Side-chain requirements of a minibinder against a yeast thioredoxin domain

The surface covered by the binder combined short helical stretches with a series of loops, and mixed aromatic and aliphatic side chains with charged residues and exposed backbone. It belonged to the thioredoxin domain of dolichyl-diphosphooligosaccharide--protein glycosyltransferase subunit 3 from Saccharomyces cerevisiae. All structures and effects described here were predicted, and none was measured.

Target sequence: LKLANKSPKKIIPLKDSSFENILAPPHENAYIVALFTATAPEIGCSLCLELESEYDTIVASWFDDHPDAKSSNSDTSIFFTKVNLEDPSKTIPKAFQFFQLNNVPRLFIFKPNSPSILDHSVISISTDTGSERMKQIIQAIKQ

Starting minibinder, 67 residues: NAAEAELRRRQREIRRRILDVIDRFGAKPEGAYINDDGQGVLRLPPAMLREIQALVDEDRELVREMQ

Backbone model:
Amino acid sequence: LKLANKSPKKIIPLKDSSFENILAPPHENAYIVALFTATAPEIGCSLCLELESEYDTIVASWFDDHPDAKSSNSDTSIFFTKVNLEDPSKTIPKAFQFFQLNNVPRLFIFKPNSPSILDHSVISISTDTGSERMKQIIQAIKQ
Amino acid sequence: NAAEAELRRRQREIRRRILDVIDRFGAKPEGAYINDDGQGVLRLPPAMLREIQALVDEDRELVREMQ
């Protein structure tokens, strides 16, 4: 359903028990953005740490620009999700293994009527500058 | 339509099989750690990846049937 515009802004955590059900098509009139990241200090992924605040900002900006369910006007809703490796002593999240990810951070977009959960789009994540990276990500989401 | 629903059901079965492979291998962070570039690098078992890829190929065939 088109319940994308709720205040406050939210990023839905994808758990081992739920990620497949949340991401799998069809999800009626909903795009789903998924951030795969690892913020455990032992991993030392500095790009992941930079992107974490950037992702929060992108999500907040999106909902500021769409304060009502304007997506129902002629567009679909957008949901924002995240998978985070927080504890290196535990098994790697199943979503990382399911999508065969060997590096982080990664950003995927899942379309409402895509032919498969495995037929997702990839948003490029630049290593250069945070402000330029945020603009590229926002533009890719707008399509 | 019923044909699309059946294809979606078969895809759910493939996804379940992928999850079963993952449960059997259970990759640990000790074998999947950081590189020098500031990115996190995860090392996944090659045998697991081969089994998952075979199932991904099955899913791609189902996608072709939907087209």

The binder's first helix lay against target residues including E20, K94 and F98. Its two strands met the target around C45 and V104, and its second helix ran past target Q100, L118 and P115. Each trial made one swap in the best design so far, called the reference, and was compared with it.

Trial 1 made the swap Y33H in the binder's first strand, and predicted affinity was essentially unchanged. The tyrosine had no persistent contact with the target, and the histidine only grazed target I43, which suggested that neither ring contributed much. The starting design remained the reference.

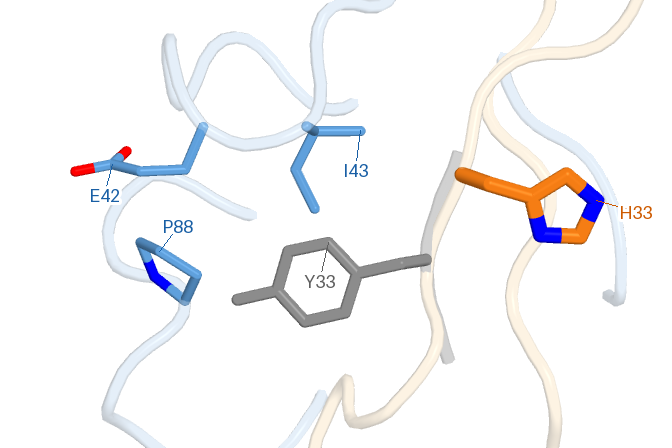
Y33H near target E42, I43 and P88, with the old side chain in gray, the new one in orange and target residues in blue. In every panel, a dashed line is a polar contact in that particular model; only those that persist from model to model count as bonds in the text.

With V63I in the second helix, trial 2 left predicted affinity about where it had been. Isoleucine rested on target P115 just as valine had, so its extra carbon found no new partner. Valine was kept.

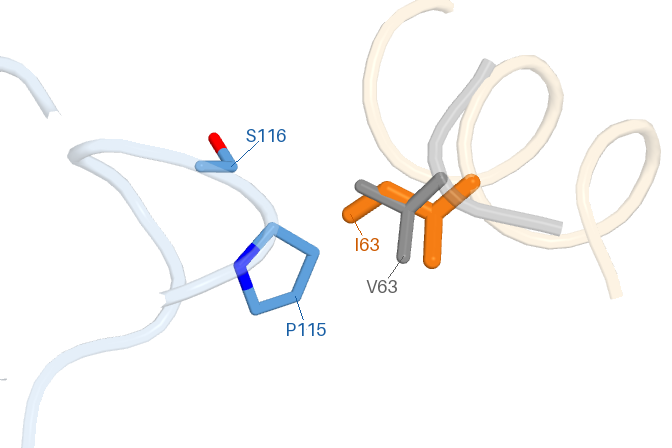
V63I beside target P115 and S116.

Trial 3 introduced G40L in the second strand, and the design was predicted to bind better. Glycine had offered only a backbone hydrogen bond to target V104. Leucine preserved that bond and added side-chain packing against target I43, C45 and V104. Covering this nonpolar patch probably outweighed the packing that binder P29 and L42 lost elsewhere. The design became the reference.

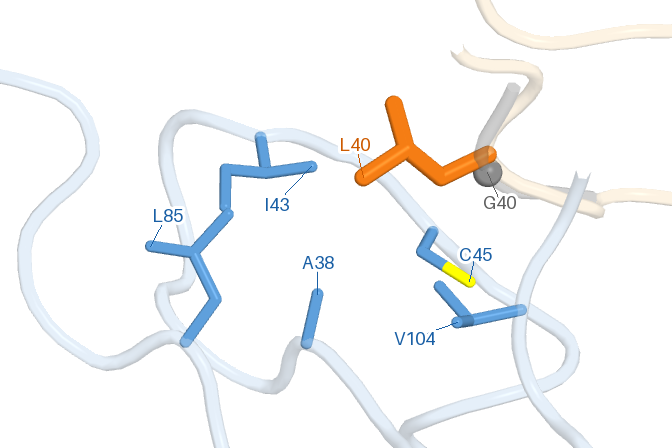
G40L among target A38, I43, C45, L85 and V104.

In trial 4, D37A in the loop between the strands raised predicted affinity slightly. Both side chains lay against target T127, so the contacts did not explain the gain, although alanine may have avoided the cost of partly shielding a carboxylate from water. The swap was carried forward with G40L.

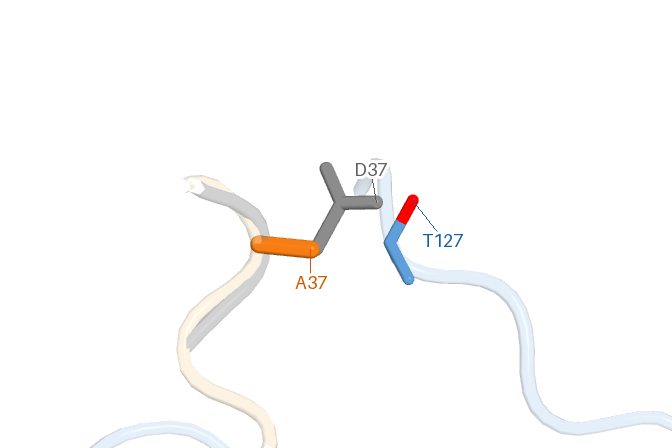
D37A next to target T127.

Trial 5 tested R15A in the first helix, and predicted affinity fell. Arginine had formed a salt bridge with target E20 while lying against target F98 and I117. Alanine still touched E20 and F98 but lost both the charge pair and the reach to I117, either of which could have mattered. The swap was discarded.

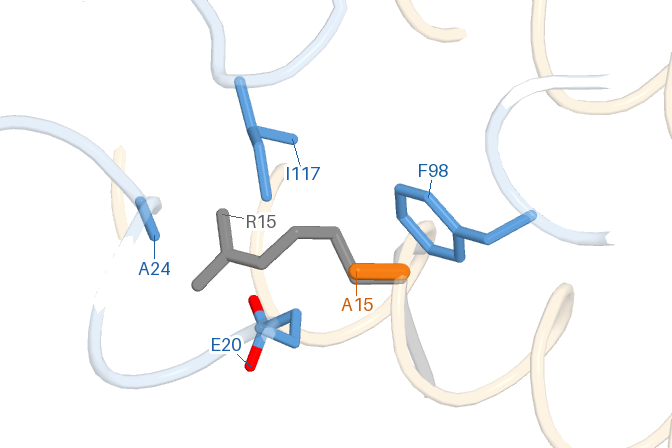
R15A with target E20, A24, F98 and I117.

A37V, in trial 6, made no appreciable difference to predicted affinity. Valine met target T127 as alanine had, and additional nonpolar bulk in this binder loop appeared to bring nothing. Alanine stayed in the reference.

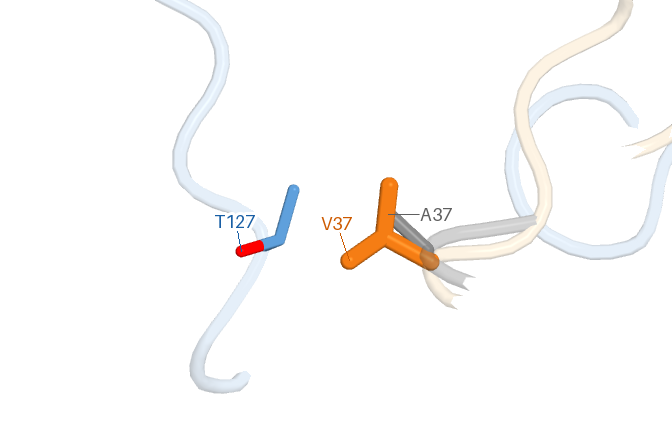
A37V alongside target T127.

Trial 7 placed D23Q in the first helix, and the design was predicted to bind about as well as the reference. The salt bridge to target K94 became a hydrogen bond to the same lysine, implying that a neutral polar partner could serve there. Aspartate was retained.

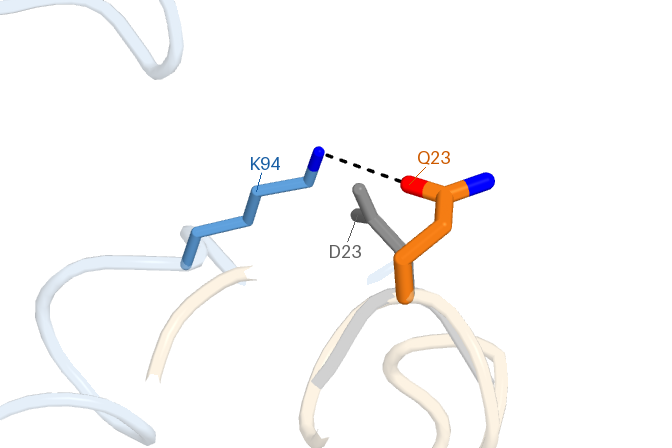
D23Q opposite target K94.

In trial 8, R15W left predicted affinity roughly level. Tryptophan gave up the salt bridge with target E20, but it kept contact with target F98 and I117 and extended to target A24 and S116. Broader packing plausibly made up for the lost charge pair, as alanine could not. The reference kept its arginine.

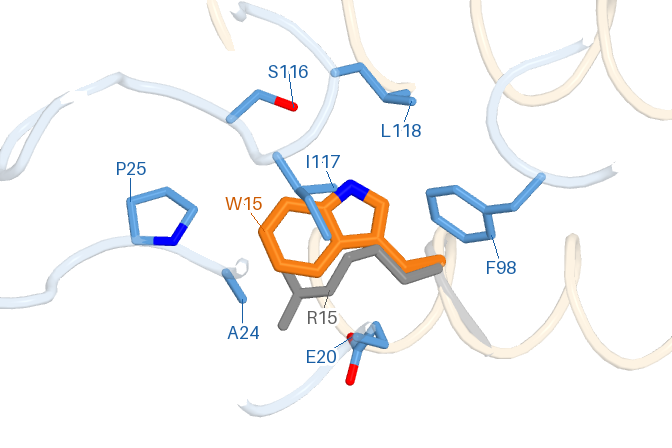
R15W amid target E20, A24, F98, S116 and I117.

Trial 9 made the swap V63Y, and predicted affinity was lower. Tyrosine remained on target P115 and also reached target D119, with which it formed a hydrogen bond. The contacts alone did not account for the decline. Since isoleucine had been tolerated, a large polar ring may have been harder to accommodate than a compact aliphatic group. The swap was not adopted.

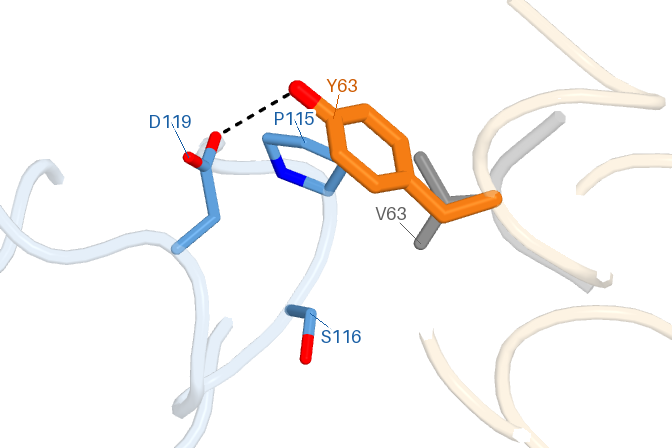
V63Y near target P115, S116 and D119.

The design carrying R15E, in trial 10, was predicted to bind worse. Glutamate still lay against target E20, F98 and I117, but it set a negative charge beside E20 where arginine had supplied a positive one. Repulsion, with no broader packing to offset the missing salt bridge, was the likely cause. Arginine again stayed.

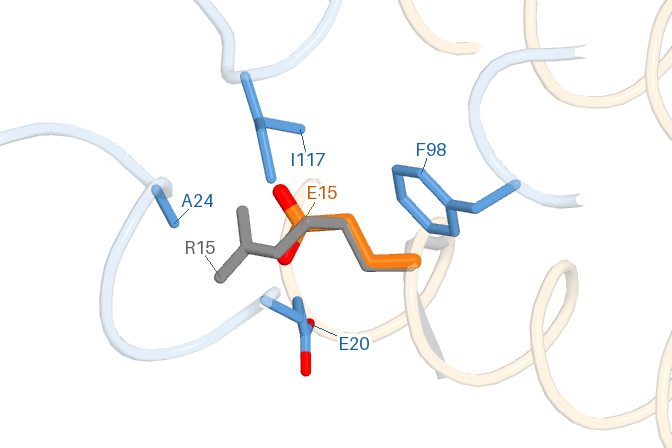
R15E facing target E20, A24, F98 and I117.

Trial 11 put Q39W into the second strand, and predicted affinity dropped. Glutamine had only brushed target C45, L47, N103, V104 and P105. Tryptophan pressed more closely on most of these and reached target I125, but the neighbouring binder G38 lost its backbone hydrogen bond to target S46. The bulky ring may have gained its packing at the expense of the strand's alignment. The reference was unchanged.

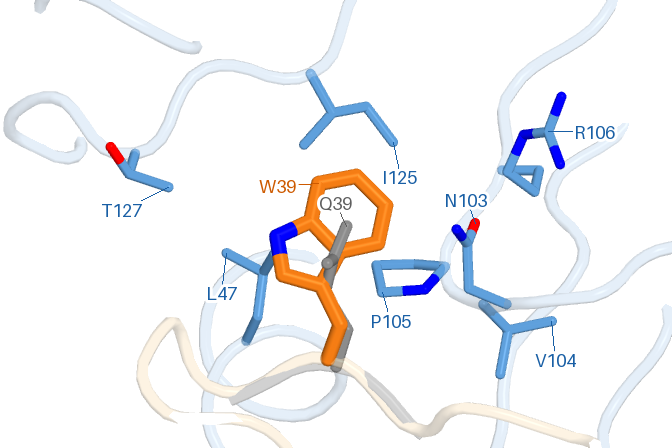
Q39W with target L47, N103, V104, P105 and I125.

In trial 12, A5R near the start of the first helix had no clear effect on predicted affinity. Neither residue made lasting contact with the target, so the added charge presumably faced solvent. It was not carried forward.

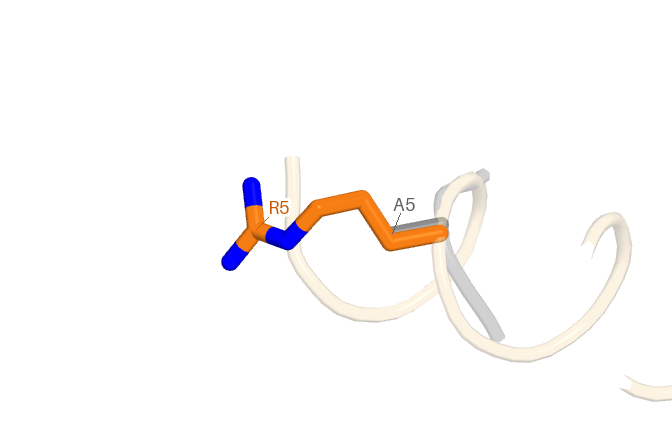
A5R, with no target residue close enough to be drawn.

Trial 13 introduced I22W in the first helix, and predicted affinity fell sharply. Isoleucine had fitted against target K94, Q97 and F98. Tryptophan kept the first two, but left F98 and lay on target I92 and P93, while binder L44 lost its packing on target Q97 and Q100. The indole seemed too large for the site, disturbing the adjacent interface as well. Isoleucine was retained.

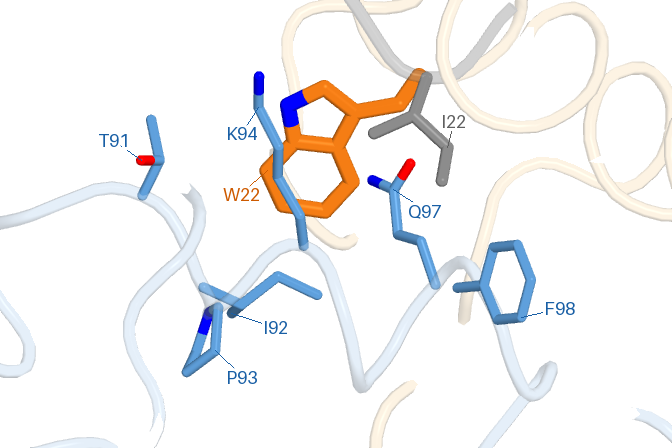
I22W beside target I92, P93, K94, Q97 and F98.

With G38M in the second strand, the design of trial 14 was predicted to bind worse. Glycine had formed backbone hydrogen bonds with target S46 and L47. Methionine kept the bond to L47 but merely leaned on S46. A side chain probably hindered the close approach or backbone conformation that glycine allowed, and the swap was dropped.

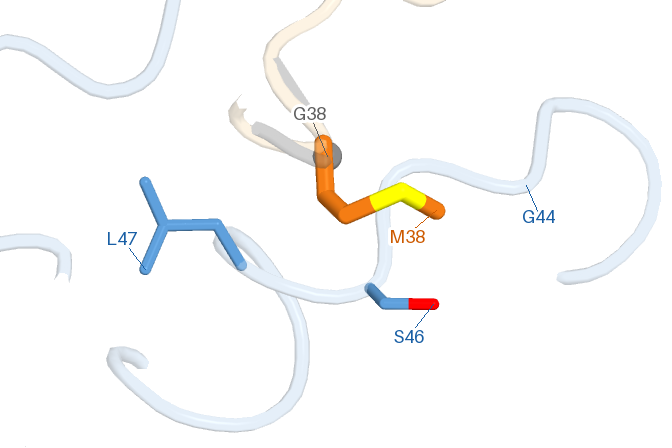
G38M near target G44, S46 and L47.

Trial 15 tested I18R in the first helix, and predicted affinity rose. Isoleucine had simply rested against target F98. Arginine maintained that contact and added a hydrogen bond to the backbone of the same residue. Its aliphatic stem and polar tip apparently suited a site where a ring and a backbone acceptor lay together. This design, which also carried G40L and D37A, became the reference.

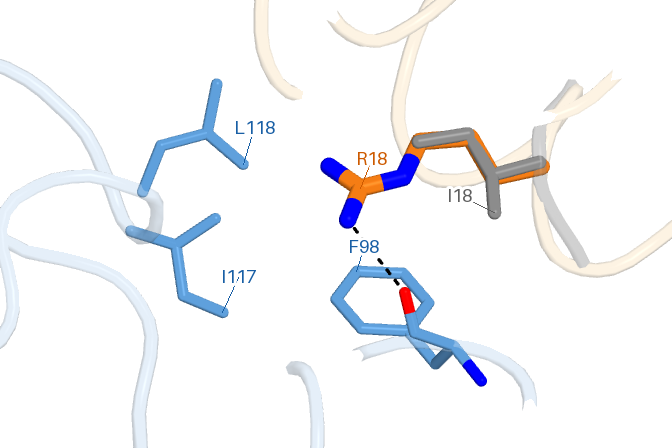
I18R with target F98, I117 and L118.

In trial 16, G38D gave a much lower predicted affinity. Aspartate touched target S46 and L47 but, like methionine, lost the backbone hydrogen bond to S46 while keeping that to L47. The same loss with two dissimilar side chains pointed to a need for glycine, and confining a charge at the interface may have added to the penalty. Glycine remained.

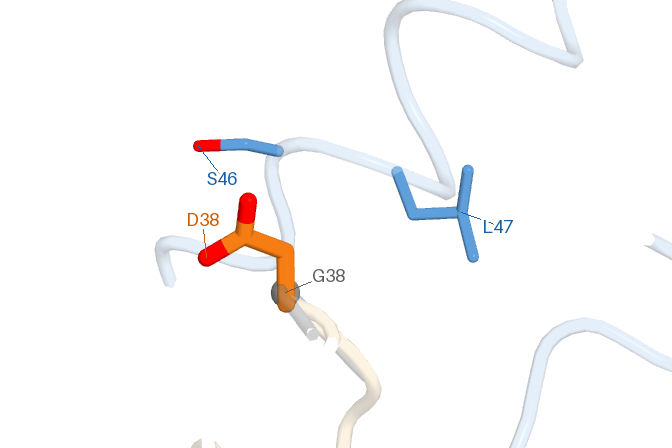
G38D next to target S46 and L47.

Trial 17 made the swap R60K in the second helix, and the design was predicted to bind far worse. In the reference, arginine lay against target L118, donated a hydrogen bond to its backbone and formed a salt bridge with target D119. Lysine only skimmed L118. Hydrogen bonds from binder A27 to target I92 and from binder Q53 to target Q100 also disappeared. Positive charge alone seemed insufficient, perhaps because the broad guanidinium group could engage several partners at once. The swap was rejected.

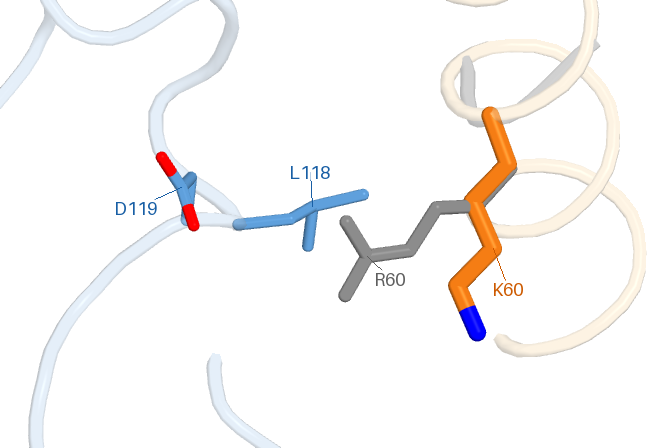
R60K opposite target L118 and D119.

Trial 18 placed R8L in the first helix, and predicted affinity fell steeply. Arginine had stretched along target P25 and P26 and formed hydrogen bonds with the backbone of target S114 and P115. Leucine, shorter and without side-chain donors, held no stable contact. Losing this link between two target loops probably explained the decline, despite some new packing elsewhere. The reference was kept.

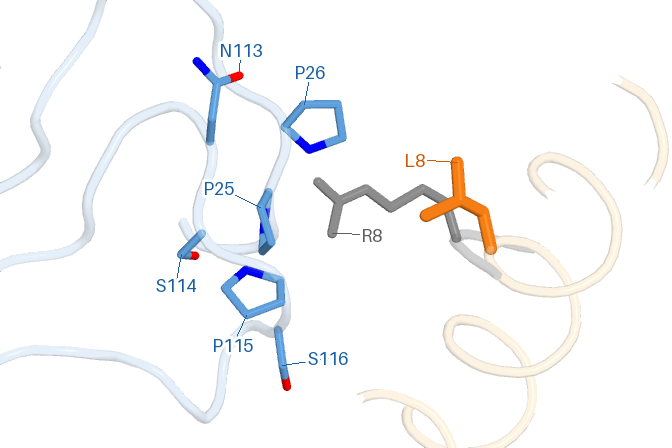
R8L near target P25, P26, S114 and P115.

The best design overall was that of trial 15, combining G40L, D37A and I18R. It was predicted to bind far better than the starting design, and its interface was modelled with confidence.

Final sequence: NAAEAELRRRQREIRRRRLDVIDRFGAKPEGAYINDAGQLVLRLPPAMLREIQALVDEDRELVREMQ

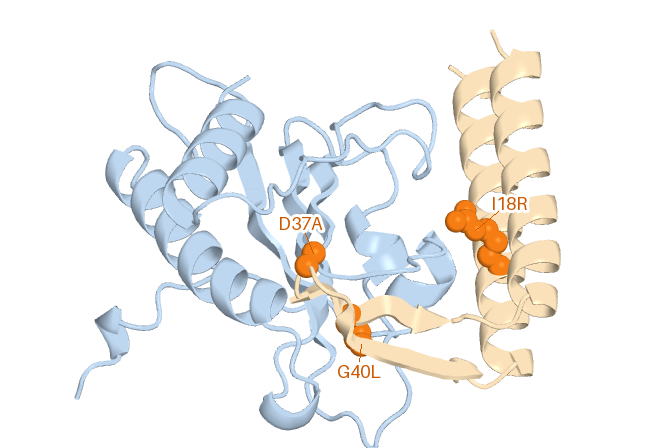
The whole final complex, with the target in pale blue, the binder in pale orange and the side chains that differ from the start as orange spheres.

Taken together, the predictions favored arginine at binder positions 8, 18 and 60, where it could both pack on target side chains and donate hydrogen bonds to the target backbone. At binder position 15 they favored either arginine paired with target E20 or a tryptophan with broader packing, and disfavored alanine and glutamate. Nonpolar side chains of moderate size suited binder position 22, with isoleucine against target F98, and position 40, with leucine over target I43, C45 and V104. Glycine was preferred at binder position 38, where it preserved backbone pairing with target S46 and L47.

Other binder positions allowed more freedom: alanine or valine at 37, aspartate or glutamine at 23, valine or isoleucine at 63, and either residue tried at 5 and 33. The predictions argued against leucine at 8, lysine at 60 and the large aromatic rings tried at 22, 39 and 63, even though those rings reached new target residues. They most clearly favored swaps that added a suitable interaction while preserving the one the position already made.